Interviewer: The target is a DUF4258 domain-containing protein from Candidatus Daviesbacteria: MKIVFTDHLLTRLKQRKISRNIVKEIFNQSLENYWDNLRNRHIVIGEVLYQGKYRKVMVAYDIIEKRIEAVTIHPITETEIKHRLQSGRWNYEKSKRKES

The starting antibody Fv, numbered sequentially along each chain, is: VH: QVQLVQSGAELKKPGASVKLSCKASGYNFNEYSISWVKQATGQGLEWIGEIVPAYDKAYYNEKFKGRATLTADKSTSTAYMELRSLRSEDSAVYFCARFGGRIPGLIWGTGTTVTVSS VL: DIQMTQSPSSLSASVGDRVTITCKASDHIFDDLAWYQQKPGQAPRLLISGASTLATGVPSRFSGSGTGKDYTLTISSLQPEDFATYYCQQLYRPPYTFGGGTKVEIK

In silico complex, binder last:
Amino acid sequence: MKIVFTDHLLTRLKQRKISRNIVKEIFNQSLENYWDNLRNRHIVIGEVLYQGKYRKVMVAYDIIEKRIEAVTIHPITETEIKHRLQSGRWNYEKSKRKES
Amino acid sequence: QVQLVQSGAELKKPGASVKLSCKASGYNFNEYSISWVKQATGQGLEWIGEIVPAYDKAYYNEKFKGRATLTADKSTSTAYMELRSLRSEDSAVYFCARFGGRIPGLIWGTGTTVTVSS
Amino acid sequence: DIQMTQSPSSLSASVGDRVTITCKASDHIFDDLAWYQQKPGQAPRLLISGASTLATGVPSRFSGSGTGKDYTLTISSLQPEDFATYYCQQLYRPPYTFGGGTKVEIK
Repeated sequence: MKIVFTDHLLTRLKQRKISRNIVKEIFNQSLENYWDNLRNRHIVIGEVLYQGKYRKVMVAYDIIEKRIEAVTIHPITETEIKHRLQSGRWNYEKSKRKES
Repeated sequence: QVQLVQSGAELKKPGASVKLSCKASGYNFNEYSISWVKQATGQGLEWIGEIVPAYDKAYYNEKFKGRATLTADKSTSTAYMELRSLRSEDSAVYFCARFGGRIPGLIWGTGTTVTVSS
Repeated sequence: DIQMTQSPSSLSASVGDRVTITCKASDHIFDDLAWYQQKPGQAPRLLISGASTLATGVPSRFSGSGTGKDYTLTISSLQPEDFATYYCQQLYRPPYTFGGGTKVEIK
């Protein structure tokens, strides 16, 4: 599936001086994949250089027809991931993306 | 159907404690946290905390830490909130809400009115 | 803690009006925001999740927008059943704080 970016995400990436390639790398890695029951969106996690530090970073995205639309990005800690899984907010999910 | 049925109204004197219940049905109680929310008369909503039943782990808003205790009984699928050292400003409707879930995100309980008066 | 500042605290409107309610977070919440409707004597009802996703069964006249710290709920054409109090809630980090509410009243 192709990856597209919302205008809001492109604006935030520019404001935070984050390369679009970081988002693509996260999808390429697809280390962890979840469904977020509160955002009502898919989650993919990779480990990338983000603002000068290697850390886990999540991307929330929608699937529209056969396209992946990346919506938001932020770093996330293991403690936060654990909490979201334990609370039932996040559920395990298979990767929805393949390189096109 | 997912339901959260809360205990009945409580009338308390200042200094007492109250323990409110939230009985869950229609889903696996151990898979989702239960949040507690306060709404004082004529005021907005305030998040108190949540209990994760599977791990018996509670998270609190610091404003309520030390006075509120959140617990869960997995055998009865019931979450509890105990509020100690009651004052008049604790008079409110208290809601429980299921945090998470595949359809739709947040399910609210019926609410329990607590009145604290001398 | 992340504070949510909701405005206006109340507004008067007529049926058919376009209504706009805003929430400003004290820190970035990355679109992790819900909007609720509450009528007297009832529990809140979810309208919008993830800042912009309409909940099942909610009329399409409701929409959510915004990013970063600034979020908006819009009712494109107010209906009689929409007179209620509206709240935002950030779900990014605990405590999951609410905005102060906006009471929408009949003009």

Designer: All structures and outcomes here are computed predictions, untested by experiment.

Interviewer: The first trial combines VH S33→L and VL D31→N. VH S33 rests against target S87, sharing a backbone hydrogen bond, and VL D31 forms a salt bridge with target R12. What is the expected effect on binding?

Designer: It is expected to fall sharply, with no reliable bound structure emerging. Leucine may crowd the close backbone approach, and asparagine gives up the charge facing target R12, but their effects cannot be separated. The starting design remains the running best.

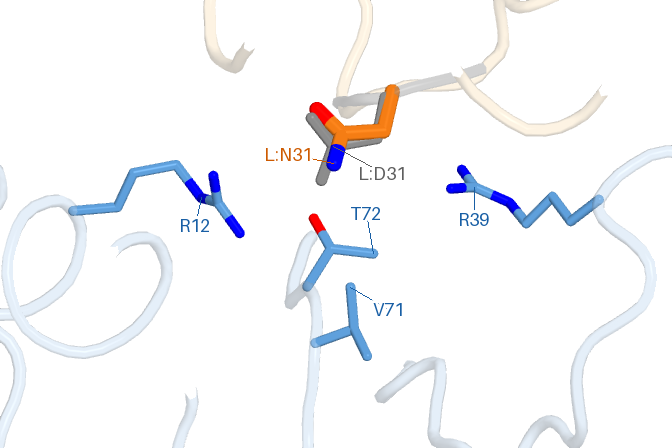
VL D31→N overlaid on the earlier pose near target R12, R39, V71 and T72, with the old side chain gray, the new orange and the target blue. Each close-up shows one of several predicted models, with close polar atoms joined by dashes; some don't hold up in repeat predictions, and the text doesn't count them.

Interviewer: Take VH Y59→H with VH G100→H. The tyrosine lies against target H83, while the glycine, in CDR-H3, grazes target N37. Would this variant be preferred over the running best?

Designer: No, the running best is predicted to bind far better. The variant has no convincing placement. A smaller ring may cover target H83 less well, or the loop may lack room for histidine.

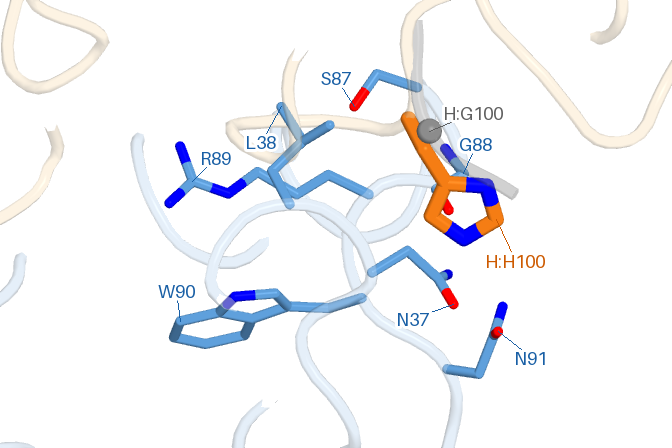
VH G100→H overlaid on the earlier pose near target N37, L38 and R89.

Interviewer: VL S49, in the framework, skims target L38, R39 and N40. VL Y92 packs against target H74 and hydrogen-bonds through its backbone to target R84. How is binding affected by VL S49→F with VL Y92→L?

Designer: Negatively, in the prediction. Phenylalanine meets target R39, and leucine keeps the backbone bond but leaves target H74. VL D32 gains a salt bridge to target R84 while losing its packing on R39, and VL P94 reaches target H83. However, VL G50 and S52 lose their hydrogen bonds to target R41, which may outweigh the gains.

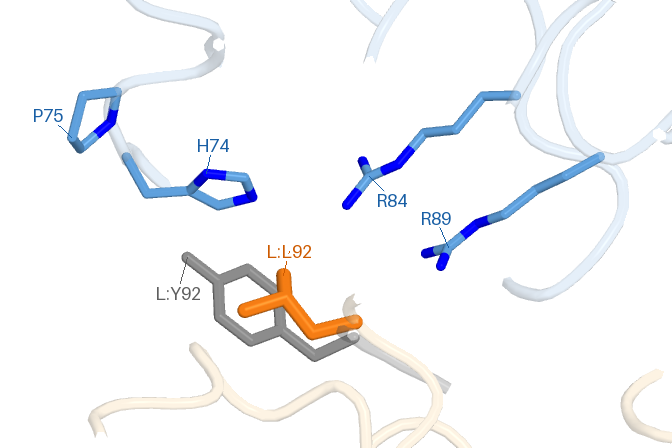
VL Y92→L beside target H74, P75, R84 and R89.

Interviewer: Next come VH G101→F and VL D31→L, replacing a glycine that brushes target N37 and the aspartate paired with target R12. What should happen to binding?

Designer: It is predicted to weaken greatly, and no dependable complex appears. A bulky ring could distort CDR-H3, while leucine puts a nonpolar group beside an arginine. Either could be responsible.

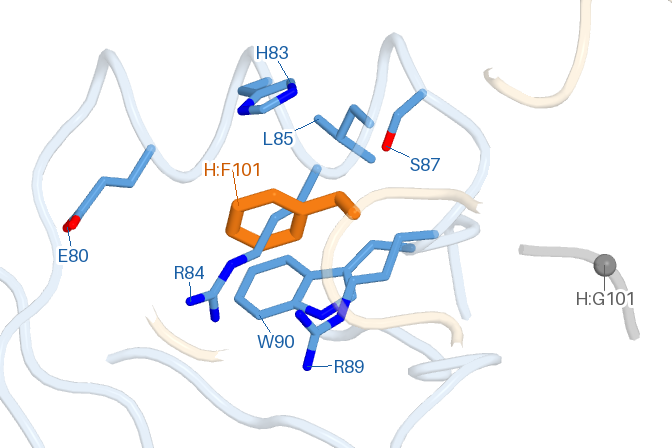
VH G101→F overlaid on the earlier pose near target H83, R84, S87 and R89.

Interviewer: Would VH Y59→D with VH G100→R be favored? Again, the original residues lean on target H83 and graze target N37, respectively.

Designer: No, the running best wins by a wide predicted margin, and the variant's position is uncertain. Both substitution pairs at these sites remove the tyrosine and fill the glycine's space, so I can't tell which matters more.

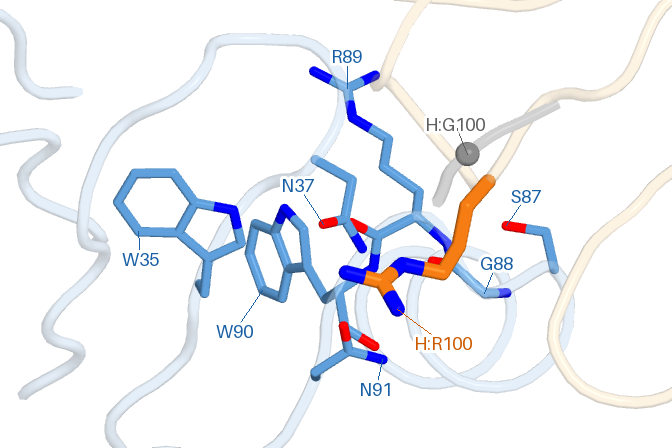
VH G100→R overlaid on the earlier pose near target W35, N37 and R89.

Interviewer: VH F99 nestles against target L38, S87 and R89. VL F30 lies against target R16 and H74, with a backbone hydrogen bond to R39. How does binding respond to VH F99→I with VL F30→Y?

Designer: Positively, according to the prediction, and this becomes the running best. Both residues keep the same partners, so the contacts don't explain the gain. Isoleucine may fit more comfortably, or tyrosine's hydroxyl may suit the polar surroundings.

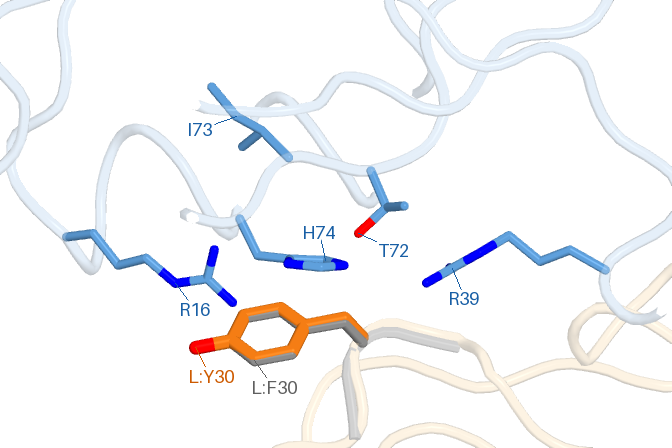
VL F30→Y beside target R16, R39 and H74.

Interviewer: On that new background, consider VH K57→L and VL S49→F. The lysine just reaches target Q86, and the serine skims target L38, R39 and N40. What effect is expected?

Designer: Weaker binding is expected. Leucine remains peripheral, while phenylalanine presses against target R39 and N40. VL G50 again loses its backbone bond to target R41, suggesting that the ring displaces the neighboring loop.

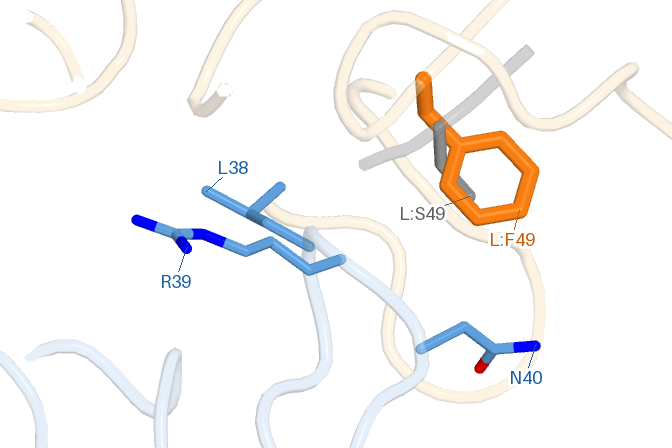
VL S49→F beside target L38, R39 and N40.

Interviewer: VH Y55 rests on target Q86. VL D32 packs against target R39 and forms salt bridges with R39 and R89. Would VH Y55→H with VL D32→E beat the running best?

Designer: No, its predicted binding is much poorer, without a trustworthy bound arrangement. Glutamate keeps the charge, but its extra length may misplace it between the arginines. The histidine could also contribute.

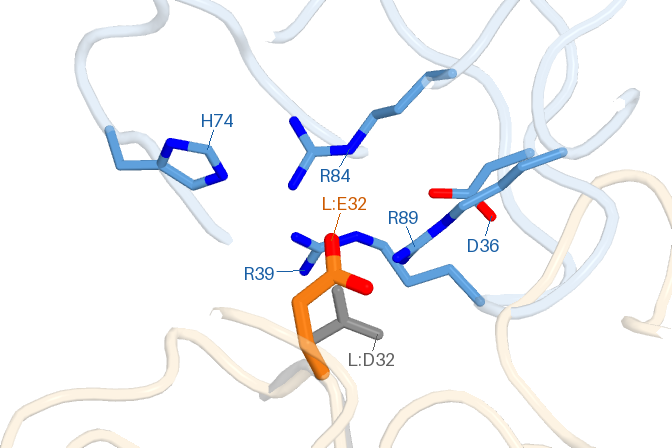
VL D32→E overlaid on the earlier pose near target R39, R84 and R89.

Interviewer: How is binding affected by VH G105→D with VL S49→Y? The glycine lightly touches target N37 and L38, and the serine skims target L38, R39 and N40.

Designer: Very negatively, as modelled. Aspartate finds no lasting partner. Tyrosine packs against target R39 and N40 and hydrogen-bonds to N40, and VH Y59 gains a bond to target Q86. But VH I99 leaves target S87, and VL G50 and T53 lose their bonds to target R41. Every aromatic tried at VL 49 accompanies that G50 loss, so crowding seems plausible.

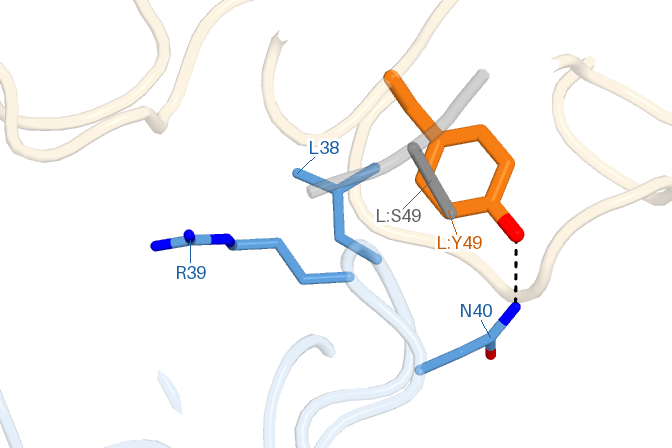
VL S49→Y beside target L38, R39 and N40.

Interviewer: VH E31 sits at the fringe of target S87 and G88. VL T53, in CDR-L2, packs against target N40 and hydrogen-bonds to R41. What do you expect from VH E31→K with VL T53→N?

Designer: Binding is expected to strengthen, and both substitutions join the running best. Lysine stays at the fringe. Asparagine now hydrogen-bonds to the backbone of target R39 and N40, and VL S49 gains a bond to N40. The amide, both donor and acceptor, probably suits this exposed backbone, though the charge reversal in VH may also help.

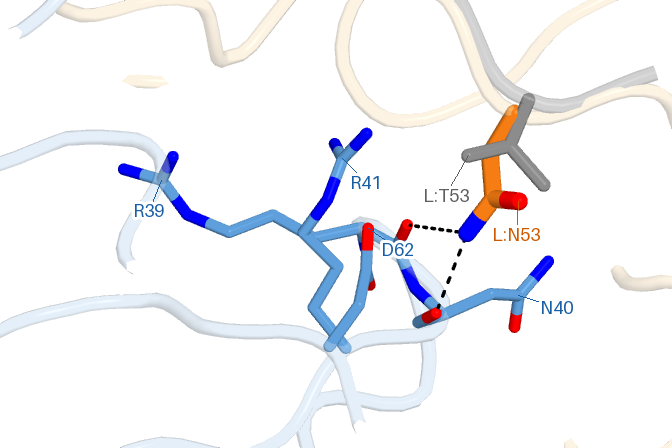
VL T53→N beside target R39, N40, R41 and D62.

Interviewer: Would VH V52→I with VH A54→K be preferred to that design? The valine contacts target Q86 and S87, while the alanine has no consistent partner.

Designer: No, neither design is predicted to bind appreciably better, so the running best stays. Isoleucine keeps valine's contacts and lysine finds none, although VL G66 loses a backbone bond to target H8. There seems to be room for an extra carbon at VH 52.

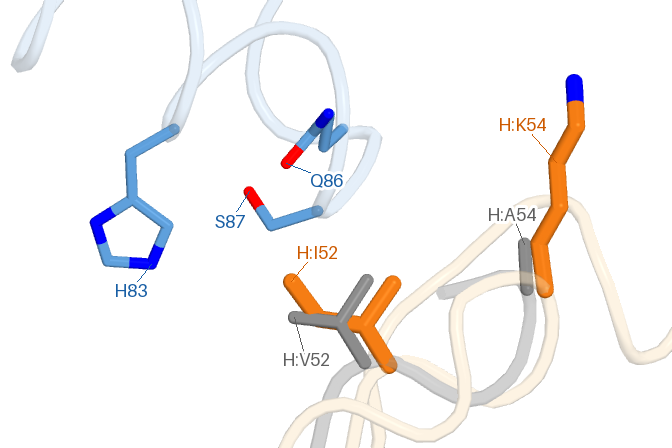
VH V52→I and VH A54→K with target H83, Q86 and S87.

Interviewer: In CDR-L3, VL L91 sits against target L38 with a backbone bond to R89, and VL R93 forms a salt bridge with target E80. What do VL L91→Y and VL R93→S do to binding?

Designer: They hurt it badly in the prediction, leaving no credible docking position. Tyrosine may be too large beside target L38, and serine cannot replace the charge pairing.

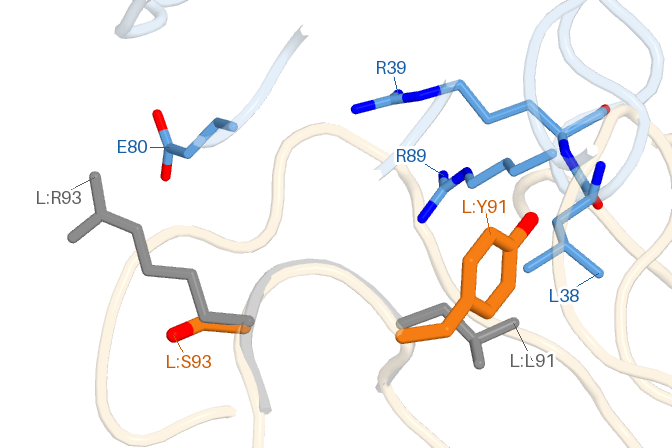
VL L91→Y and VL R93→S overlaid on the earlier pose near target L38, R39, E80 and R89.

Interviewer: In the running best, VL D31 only brushes target R39, V71 and T72, while VL N53 bonds to the backbone of target R39 and N40. What is expected of VL D31→N with VL N53→Y?

Designer: Diminished binding is expected. VL N31 makes only glancing contact. Tyrosine packs against and hydrogen-bonds to target N40, but the asparagine's backbone bonds disappear, as do the bonds from VL S49 to target N40 and VL G66 to target H8. That suggests a compact amide fits better, though losing the aspartate's charge may matter too.

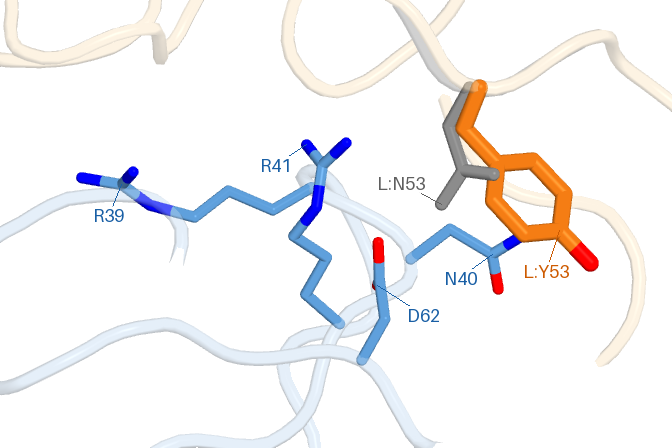
VL N53→Y beside target R39, N40, R41 and D62.

Interviewer: Would VH V52→I with VH Y55→D come out ahead? Both original residues contact target Q86, and the valine also meets S87.

Designer: No, predicted binding is about level, and the running best stands. Isoleucine retains the contacts, aspartate scarcely reaches target Q86, and VL S49 loses its bond to target N40. The ring at VH 55 appears dispensable here, which points suspicion toward VL D32→E in the earlier pairing.

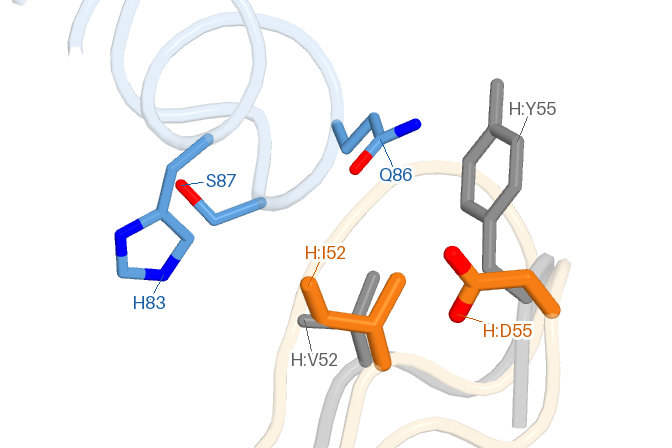
VH V52→I and VH Y55→D with target H83, Q86 and S87.

Interviewer: How does binding fare with VH G100→L and VH G101→R? The first glycine now has no persistent contact, and the second grazes target N37.

Designer: Far worse, by prediction, with no well-defined complex. Every variant replacing either glycine fares this way, though never as a lone substitution. CDR-H3 may need their small size or backbone flexibility.

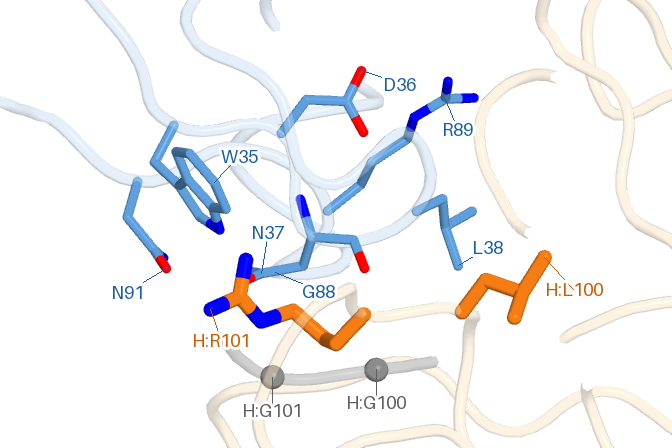
VH G100→L and VH G101→R overlaid on the earlier pose near target N37, L38 and R89.

Interviewer: VH Y55 rests on target Q86, and VL Y30 now lies against target R12, R16 and H74, with its backbone bonded to R39. What is the expected effect of VH Y55→N with VL Y30→L?

Designer: A steep drop in binding is expected, and the placement is unreliable. Since VH 55 tolerates aspartate in another pairing, I suspect the leucine, which lacks a flat aromatic face for the arginines and histidine. This trial doesn't isolate it, though.

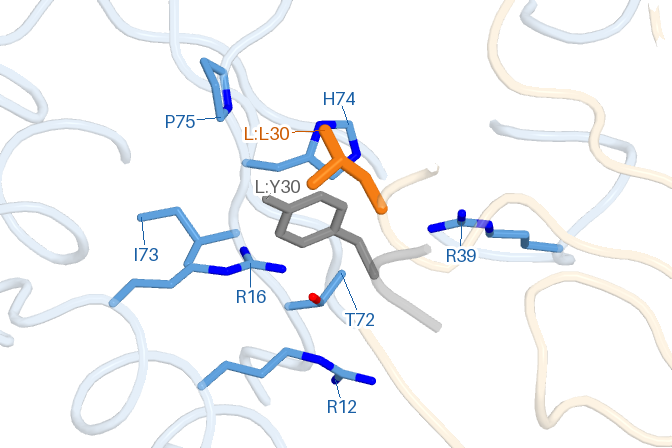
VL Y30→L overlaid on the earlier pose near target R12, R16, R39 and H74.

Interviewer: Which design is best overall?

Designer: The one carrying VH E31→K, VH F99→I, VL F30→Y and VL T53→N. It is predicted to bind far better than the start, with a confidently modelled interface: VH: QVQLVQSGAELKKPGASVKLSCKASGYNFNKYSISWVKQATGQGLEWIGEIVPAYDKAYYNEKFKGRATLTADKSTSTAYMELRSLRSEDSAVYFCARIGGRIPGLIWGTGTTVTVSS VL: DIQMTQSPSSLSASVGDRVTITCKASDHIYDDLAWYQQKPGQAPRLLISGASNLATGVPSRFSGSGTGKDYTLTISSLQPEDFATYYCQQLYRPPYTFGGGTKVEIK

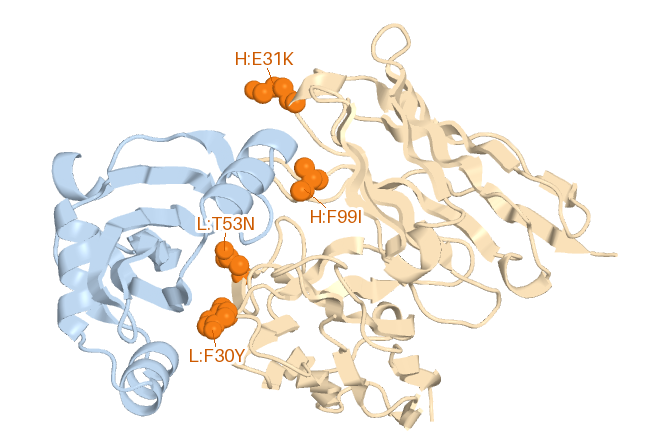
The whole final complex, with the target pale blue, the binder pale orange and side chains that differ from the start as orange spheres.

Interviewer: What does this target want from a binder?

Designer: The predictions favor an aromatic at VL 30 against target R16 and H74, aspartate at VL 32 between target R39 and R89, and arginine at VL 93 facing target E80. Along target R39 to R41, they favor compact hydrogen-bonding residues: VL S49, G50, S52 and N53. VH I99 and VL L91 supply moderately sized hydrophobic side chains around target L38. The best design also keeps a small VH S33 against target S87, and tyrosines at VH 59 and VL 92 against target H83 and H74. VH 52 and 55 look more forgiving.

They disfavor aromatics at VL 49 or 53, bulk at the CDR-H3 glycines, and changes that disturb the salt bridges or the hydrogen bonds to target R41. Because the substitutions come in pairs, each single-position preference remains an inference.